Tuning a minibinder against a SecDF head subdomain

A methionine on a loop of the target, a SecDF P1 head subdomain domain-containing protein, lies where the first helix and the tail of a 72-residue minibinder come together. Nearby are an arginine, a tyrosine and a tryptophan-bearing strand. Structures and binding changes here are all computed, and none is measured in the lab.

Target sequence: MHRMVTWTACSVVFLCAGLVQAQAQLSIRAASPEPVEGWQRLQVEHSDRVVWVSPTAALTGSDIEQAQPEVRADGDTVIRVVFTDAGVNKLHDLTAAQLRKLIALVVDDKVIWAPTVMYIAEAAAKNNVLTGSGPHGLTQEEVERIMASLR

Starting binder: SKKEFLKKVIKAYKEYAKEQGIPDMEKEAKQFEKFLEEIEEEDEEEEEALEELMEKLQKLARENNIDSLELN

The predicted pose of the binder on its target:
Amino acid sequence: MHRMVTWTACSVVFLCAGLVQAQAQLSIRAASPEPVEGWQRLQVEHSDRVVWVSPTAALTGSDIEQAQPEVRADGDTVIRVVFTDAGVNKLHDLTAAQLRKLIALVVDDKVIWAPTVMYIAEAAAKNNVLTGSGPHGLTQEEVERIMASLR
Amino acid sequence: SKKEFLKKVIKAYKEYAKEQGIPDMEKEAKQFEKFLEEIEEEDEEEEEALEELMEKLQKLARENNIDSLELN
Repeated sequence: MHRMVTWTACSVVFLCAGLVQAQAQLSIRAASPEPVEGWQRLQVEHSDRVVWVSPTAALTGSDIEQAQPEVRADGDTVIRVVFTDAGVNKLHDLTAAQLRKLIALVVDDKVIWAPTVMYIAEAAAKNNVLTGSGPHGLTQEEVERIMASLR
Repeated sequence: SKKEFLKKVIKAYKEYAKEQGIPDMEKEAKQFEKFLEEIEEEDEEEEEALEELMEKLQKLARENNIDSLELN
């Protein structure tokens, strides 16, 4: 009886580990403040802004190799990220395509942040910051969703 | 260099503020430009002053819904 219960418990643990890892999906996408054919209309969290987001995930969570939540001196909560080499090249291409237009940080069809791109990301600059649209940047719930989405 | 990078960012913010008609943002960007010009290169305090400017630029970006992905 002991040996049978032990083997059954190991099987349940593997199933639970698989379910835990099947969580929120993070993407960075091209976005627009005006309707675009085939793009999804979403409201930006904690604001009245509405954006249309591309169905194409230009970057995903697999493009982020490190992430560390941080509260800045001004009280804003952010996540410092290190992109992979492939990720920073994708970011360069996205920001070049979206210069003076929007990009959107999306987690499970919620737009956390949708900033205007002001400069093309340098291909060597792997260190970056993700933030949010609330009064203090990311909420704790948003931090938890983003961190859970990263493998 | 970090100083040259910040110079580019501040210029972009100033031009954006003019184009969008945001006088408070333009005023702040001009003040940051002046502050950056006053930072002496290779001073022991240069890195601290540049970091302070970086934090102020990040705040300005948040207030104006601007990408701050490379300000770190």

Each step edits the reference, meaning the best design so far, and is compared with it. Edits always refer to the binder.

Q: Step 1 is Y13L. What happens when leucine replaces this helix 1 tyrosine?

A: Binder Y13 rests against that methionine, target M118. The edit brings a large predicted loss, and the binder can no longer be placed with confidence. Aromatic rings pair well with methionine's sulfur, and leucine probably offers too little surface in exchange.

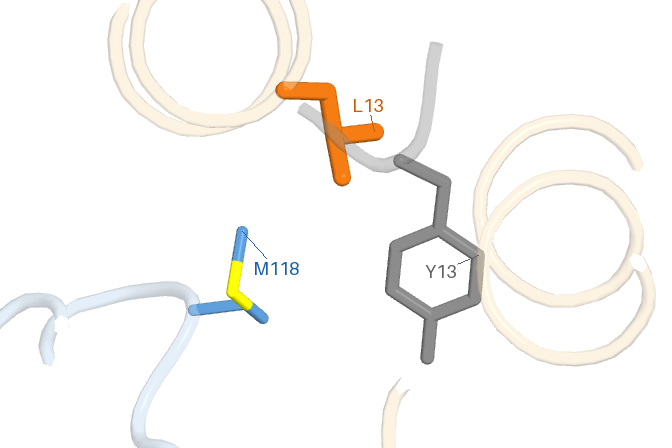
Y13L beside target M118, with the old side chain gray, the new one orange and target residues blue. In every panel, a dashed line is a polar contact in that particular model; the description keeps to bonds found in a majority of the models.

Q: How does E55T+R62K fare in step 2?

A: Both sit on helix 3, where E55 grazes target A73 and R62 forms a salt bridge with target D76. The pair scores about level with the reference, which stays. T55 has no lasting contact, while K62 keeps the bridge and adds a hydrogen bond to the backbone of target P135. Preserving the positive charge may explain the tie.

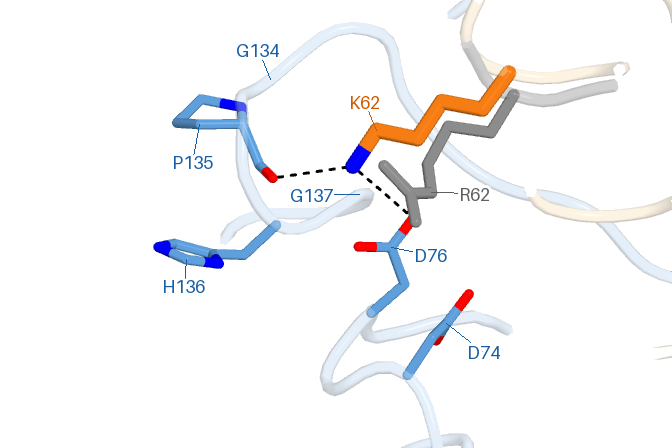
R62K near target D76 and P135.

Q: What does Y16R+I66L do in step 3?

A: Y16 on helix 1 and I66 in the tail both lean on target M118. The variant underperforms badly in silico, and no reliable binding arrangement emerges. Arginine brings charge to a nonpolar contact and leucine moves a branch point, but their effects cannot be separated.

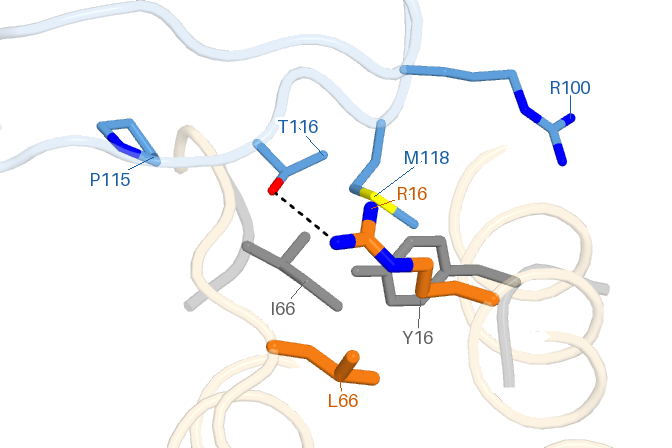
Y16R+I66L with target R100, T116 and M118.

Q: Step 4 tries Y16M alone. What follows?

A: This again replaces a ring lying on target M118. It scores far below the reference, with the binder's position left uncertain. Methionine is hydrophobic, so that property alone seems insufficient here. Tyrosine's shape, its hydroxyl or both may matter.

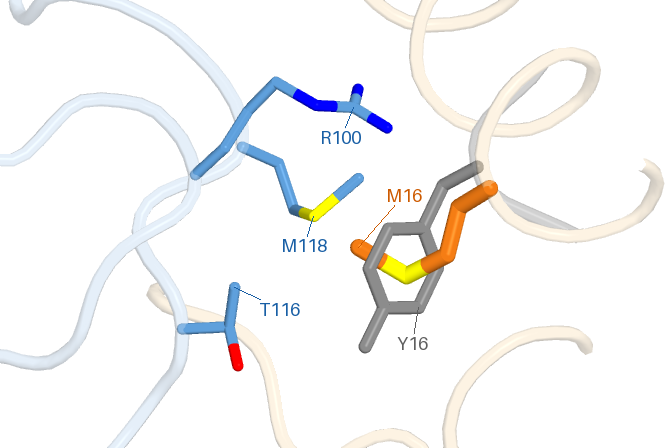
Y16M near target R100, T116 and M118.

Q: What is the effect of L69R in step 5?

A: In the tail, L69 nestles against target L91, W113 and N128, and its backbone hydrogen-bonds to that of target V129. The calculation strongly disfavors the edit and finds no dependable pose. A long, charged side chain is probably costly to bury on this largely nonpolar surface.

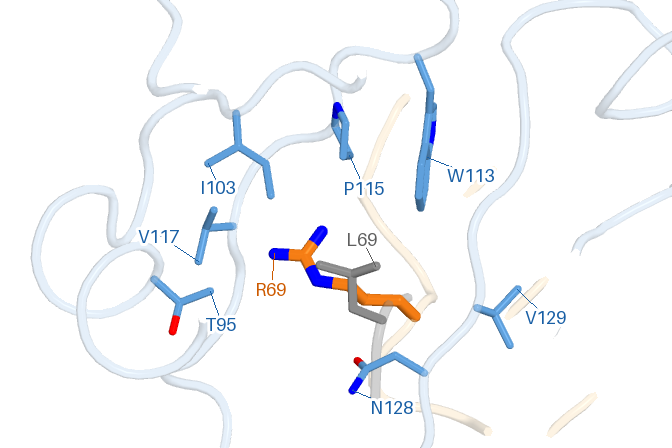
L69R among target I103, W113, N128 and V129.

Q: Step 6 makes I66N. How does it compare?

A: I66 is the tail's nonpolar contact with target M118. Asparagine is expected to reduce affinity sharply, and the complex is not confidently modelled. Isoleucine may help both to cover the methionine and to hold the tail's shape, jobs that a polar amide would do poorly.

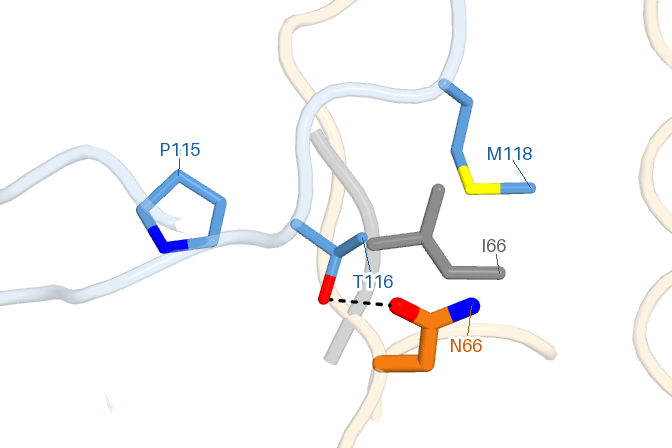
I66N near target P115, T116 and M118.

Q: What comes of S68N in step 7?

A: Tail residue S68 only brushes target W113, Y119 and V129. The result is a clear predicted loss. N68 is just as loosely engaged, near target W113, M118 and Y119. Elsewhere, binder E15 gains a salt bridge with target R100, and R62 stops packing against target D76. These contacts do not readily explain the drop.

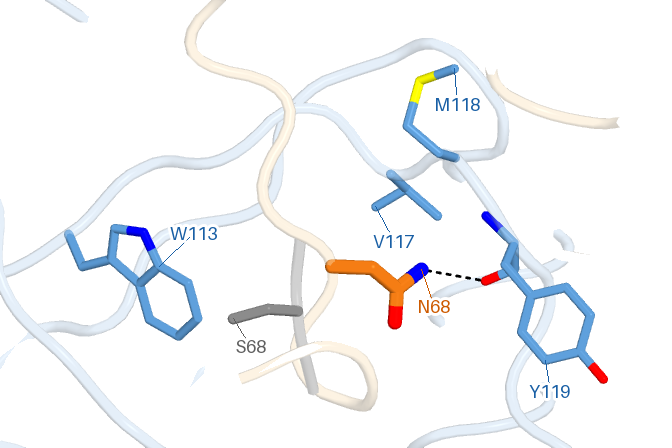
S68N near target W113, M118 and Y119.

Q: How does step 8, F5I+D67V, turn out?

A: F5 on helix 1 skims target Y119, while D67 in the tail lies on target P115 and shares a backbone hydrogen bond with target T116. The pair scores below the reference. I5 makes no steady contact. V67 keeps the old interactions and also reaches target I103 and V117, but binder L69 leaves target W113. Valine may be competing with L69 for the nonpolar patch, though the lost ring at position 5 could also be responsible.

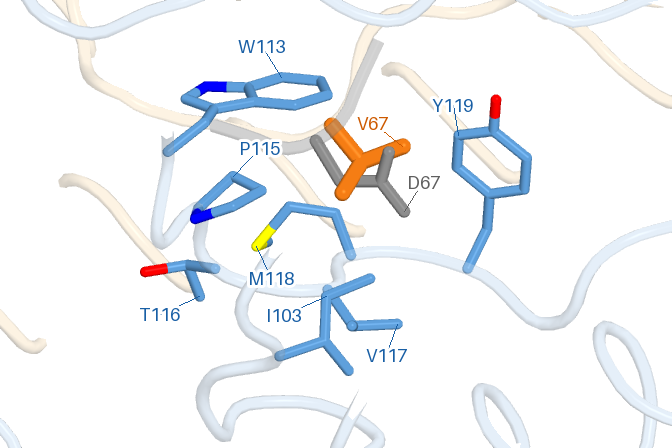
D67V with target I103, W113, P115, T116 and V117.

Q: What does L71V change in step 9?

A: Near the tail's end, L71 lightly touches target R72, Y119 and V129. The variant underperforms in silico. V71 has no persistent contact, binder L69 comes off target W113, and binder E70 trades a hydrogen bond to the backbone of target E122 for salt bridges with target R72 and R80. A lightly engaged residue may still help position its neighbors.

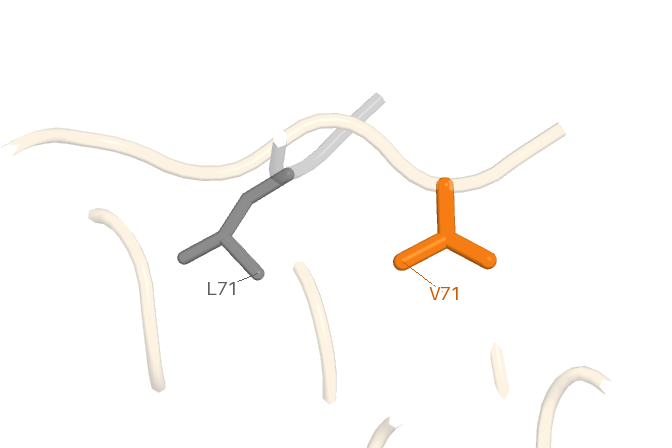
L71V, with the old binder overlaid on the new pose and no target residue close enough to draw.

Q: Step 10 is A12N. What does the calculation make of it?

A: A12, on helix 1, just reaches target R100 and M118. The edit yields a large predicted gain and becomes the reference. N12 sits against target L99 and hydrogen-bonds to R100, so its amide likely finds a partner that alanine's methyl could not use.

The binder also shifts. F5 settles onto target Y119 and E122 and E15 onto target R100, while R62 lets go of target D76 and N65 loses its hydrogen bond to target R49. Some of the gain may come from this reseating.

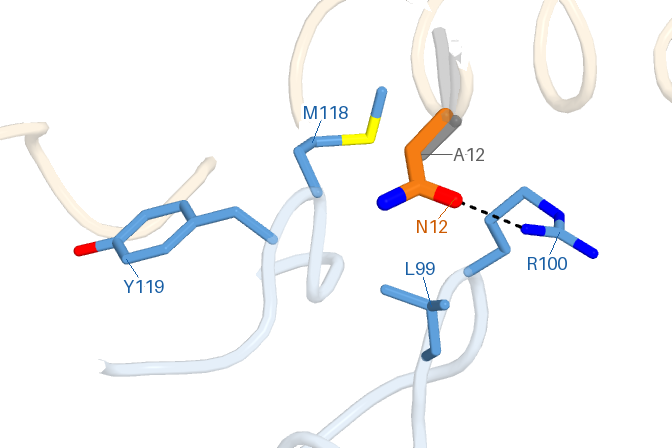
A12N with target L99, R100 and M118, the old binder overlaid on the new pose.

Q: What happens with F5Y+D67L in step 11?

A: F5 now lies on target Y119 and E122, and D67 holds target T116 through its backbone. The pair is heavily disfavored by the calculation. Y5 keeps the same partners, and L67 spreads across target I103, W113, P115, V117 and Y119. The pose moves, with binder L69 losing target W113 and N12 losing target L99. As in step 8, a nonpolar residue at 67 may displace L69, although neither edit is tested alone.

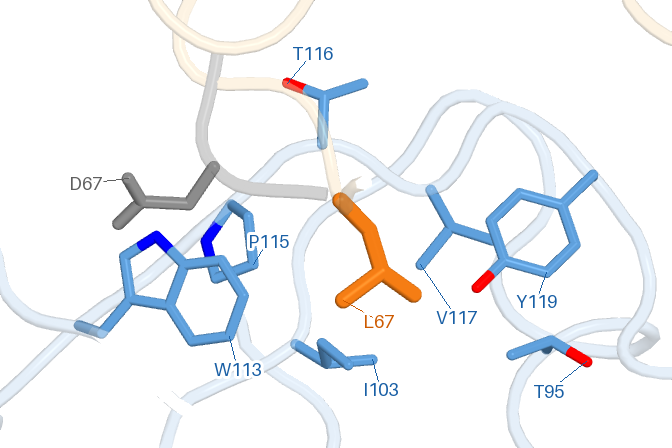
D67L among target I103, W113, P115 and Y119, the old binder overlaid on the new pose.

Q: How does Y16Q perform in step 12?

A: In this reference, Y16 spans target R100, T116 and M118. Glutamine is expected to reduce affinity greatly. Q16 keeps only M118, and binder N12 loses its hydrogen bond to R100 while gaining one to the M118 backbone. A slender, flexible side chain probably cannot cover this surface as tyrosine does, which also fits step 4.

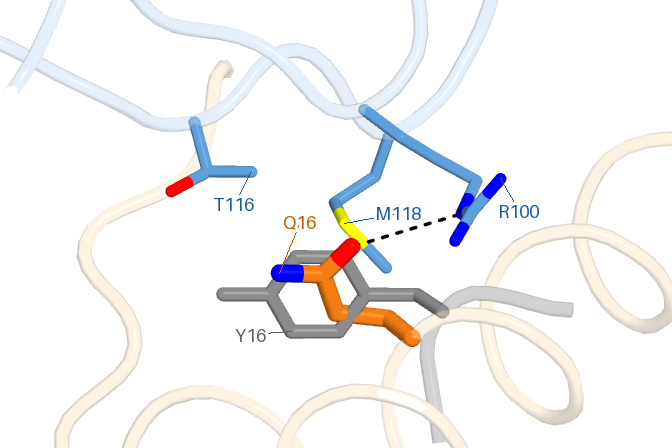
Y16Q with target R100, T116 and M118.

Q: And L69V, in step 13?

A: L69 now fits against target I103, W113 and Y119. The variant scores far below the reference. V69 merely grazes Y119, and binder E70 and L71 lose their own interactions with that tyrosine. Valine seems too short, so, taken with step 5, this site appears to need both reach and nonpolar character.

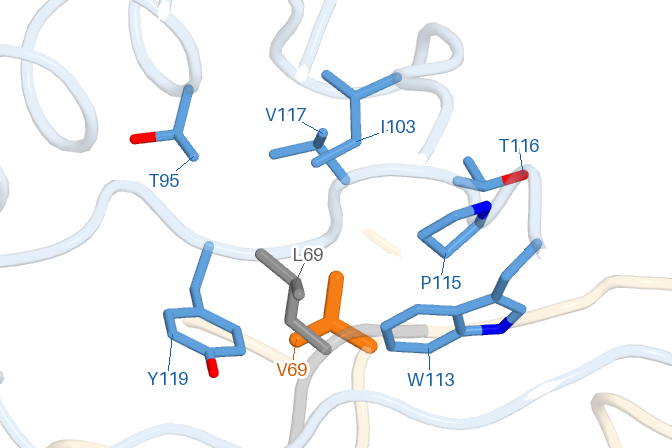
L69V near target I103, W113 and Y119.

Q: Step 14 combines F5R+D67P. What is the result?

A: F5 contacts target Y119 and E122, and D67 has its backbone bond to target T116. A large predicted loss follows. R5 forms a salt bridge with E122 but gives up Y119. P67 retains the backbone bond, while binder E70 loses target V129. Either the missing ring or a stiffened, uncharged position 67 could outweigh the new bridge.

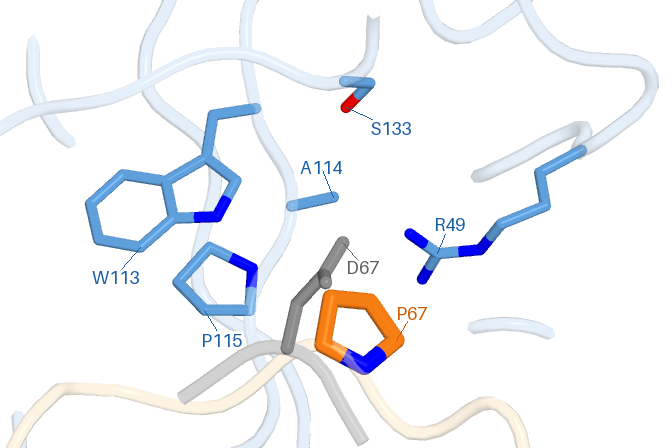
D67P near target R49, W113, P115 and S133.

Q: What does S68I+E70V do in step 15?

A: In the tail, S68 touches target M118. E70 forms a salt bridge with target R72, lies against target V129 and makes a backbone hydrogen bond to target Y119. The pair outperforms the reference in silico and replaces it, with A12N carried along.

I68 stays on M118. V70 gives up the bridge, keeps the other interactions and adds target W113, while binder N12 draws closer to target R100 and M118. Both new side chains are nonpolar and beta-branched, which may suit an extended tail on this hydrophobic surface. The credit cannot be divided between them.

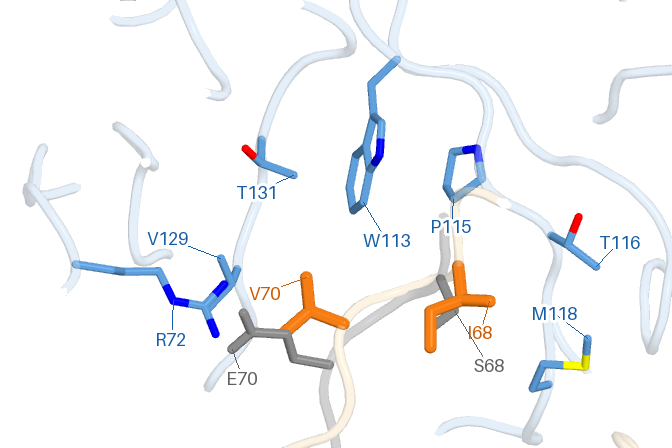
S68I+E70V with target R72, W113, M118 and V129.

Q: Where does E19D+I66D leave the design in step 16?

A: E19 on helix 1 forms a salt bridge with target R100, and I66 now only skims target T116. The calculation strongly disfavors the pair. D19 hardly reaches R100, and D66 has no stable contact. Binder L69 loses target I103, and V70 loses target W113 and its bond to Y119. Aspartate is probably too short at 19, and a charge at 66 may unsettle the tail as well.

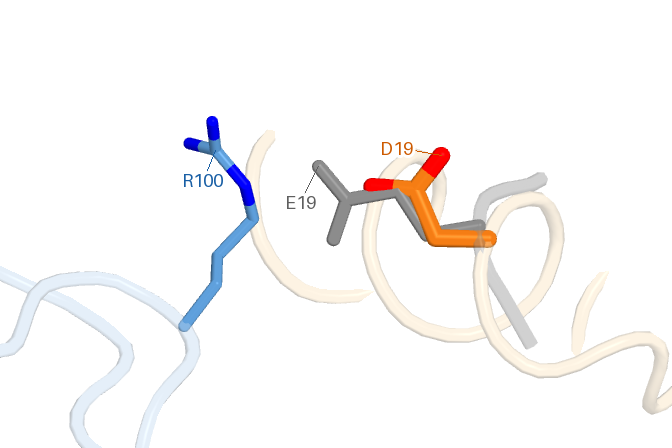
E19D beside target R100.

Q: How does Y16F+I66P compare in step 17?

A: Y16 covers target R100, T116 and M118, and I66 lies at the edge of T116. The variant underperforms by a wide margin in silico. F16 and P66 keep those same contacts, yet binder D67 loses its hydrogen bond to target S133, L69 loses target Y119 and V70 loses target W113. Proline may distort the tail, but a role for the missing hydroxyl cannot be excluded.

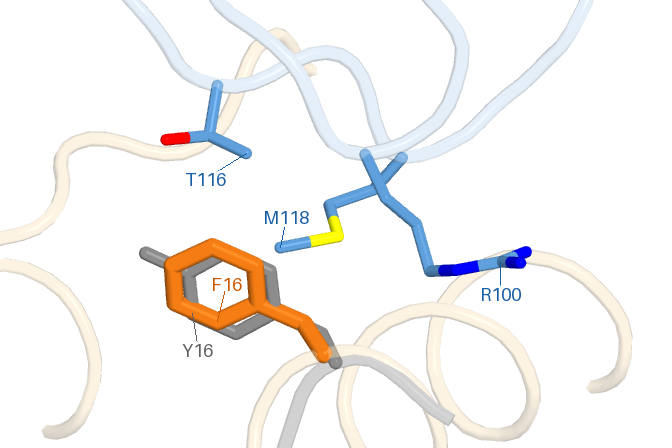
Y16F with target R100, T116 and M118.

The best design overall is A12N+S68I+E70V, which scores far above the start and has a confidently predicted interface.

Final binder: SKKEFLKKVIKNYKEYAKEQGIPDMEKEAKQFEKFLEEIEEEDEEEEEALEELMEKLQKLARENNIDILVLN

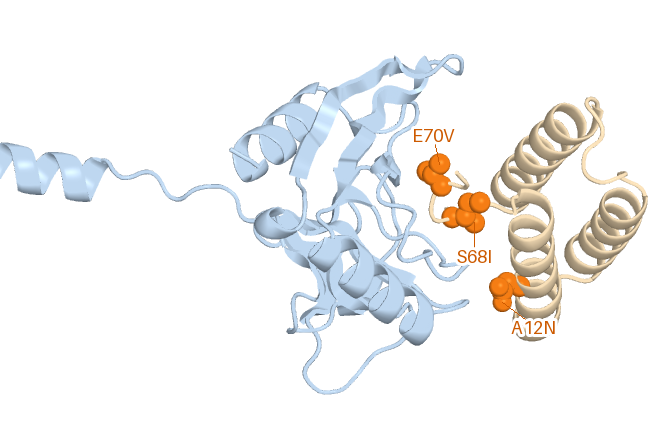
The final complex, with the target pale blue, the binder pale orange and side chains that differ from the start as orange spheres.

Q: What does this target want from a binder?

A: On helix 1, the predictions favor tyrosines at 13 and 16 against target M118, and an asparagine at 12 that hydrogen-bonds to target R100 and the M118 backbone. The favored design also keeps a glutamate at 19 long enough to reach R100, and phenylalanine at 5 against target Y119, though neither is tested alone.

In the tail, they favor backbone hydrogen bonds with target T116 and Y119, and leucine at 69 against target I103, W113, P115 and Y119. Nonpolar, branched residues at 68 and 70 are favored as a pair, on target M118 and on W113 and V129 respectively. Isoleucine at 66 and leucine at 71 are best kept, and aspartate at 67 suits target R49 and S133.

The predictions argue against replacing either tyrosine, shortening or charging position 69, and putting asparagine at 66 or 68. Nonpolar replacements at 67 are also disfavored, though always in combination with an edit at 5. Added contacts or salt bridges are not enough for a predicted gain, and they often come with a loss when the tail slips off target W113.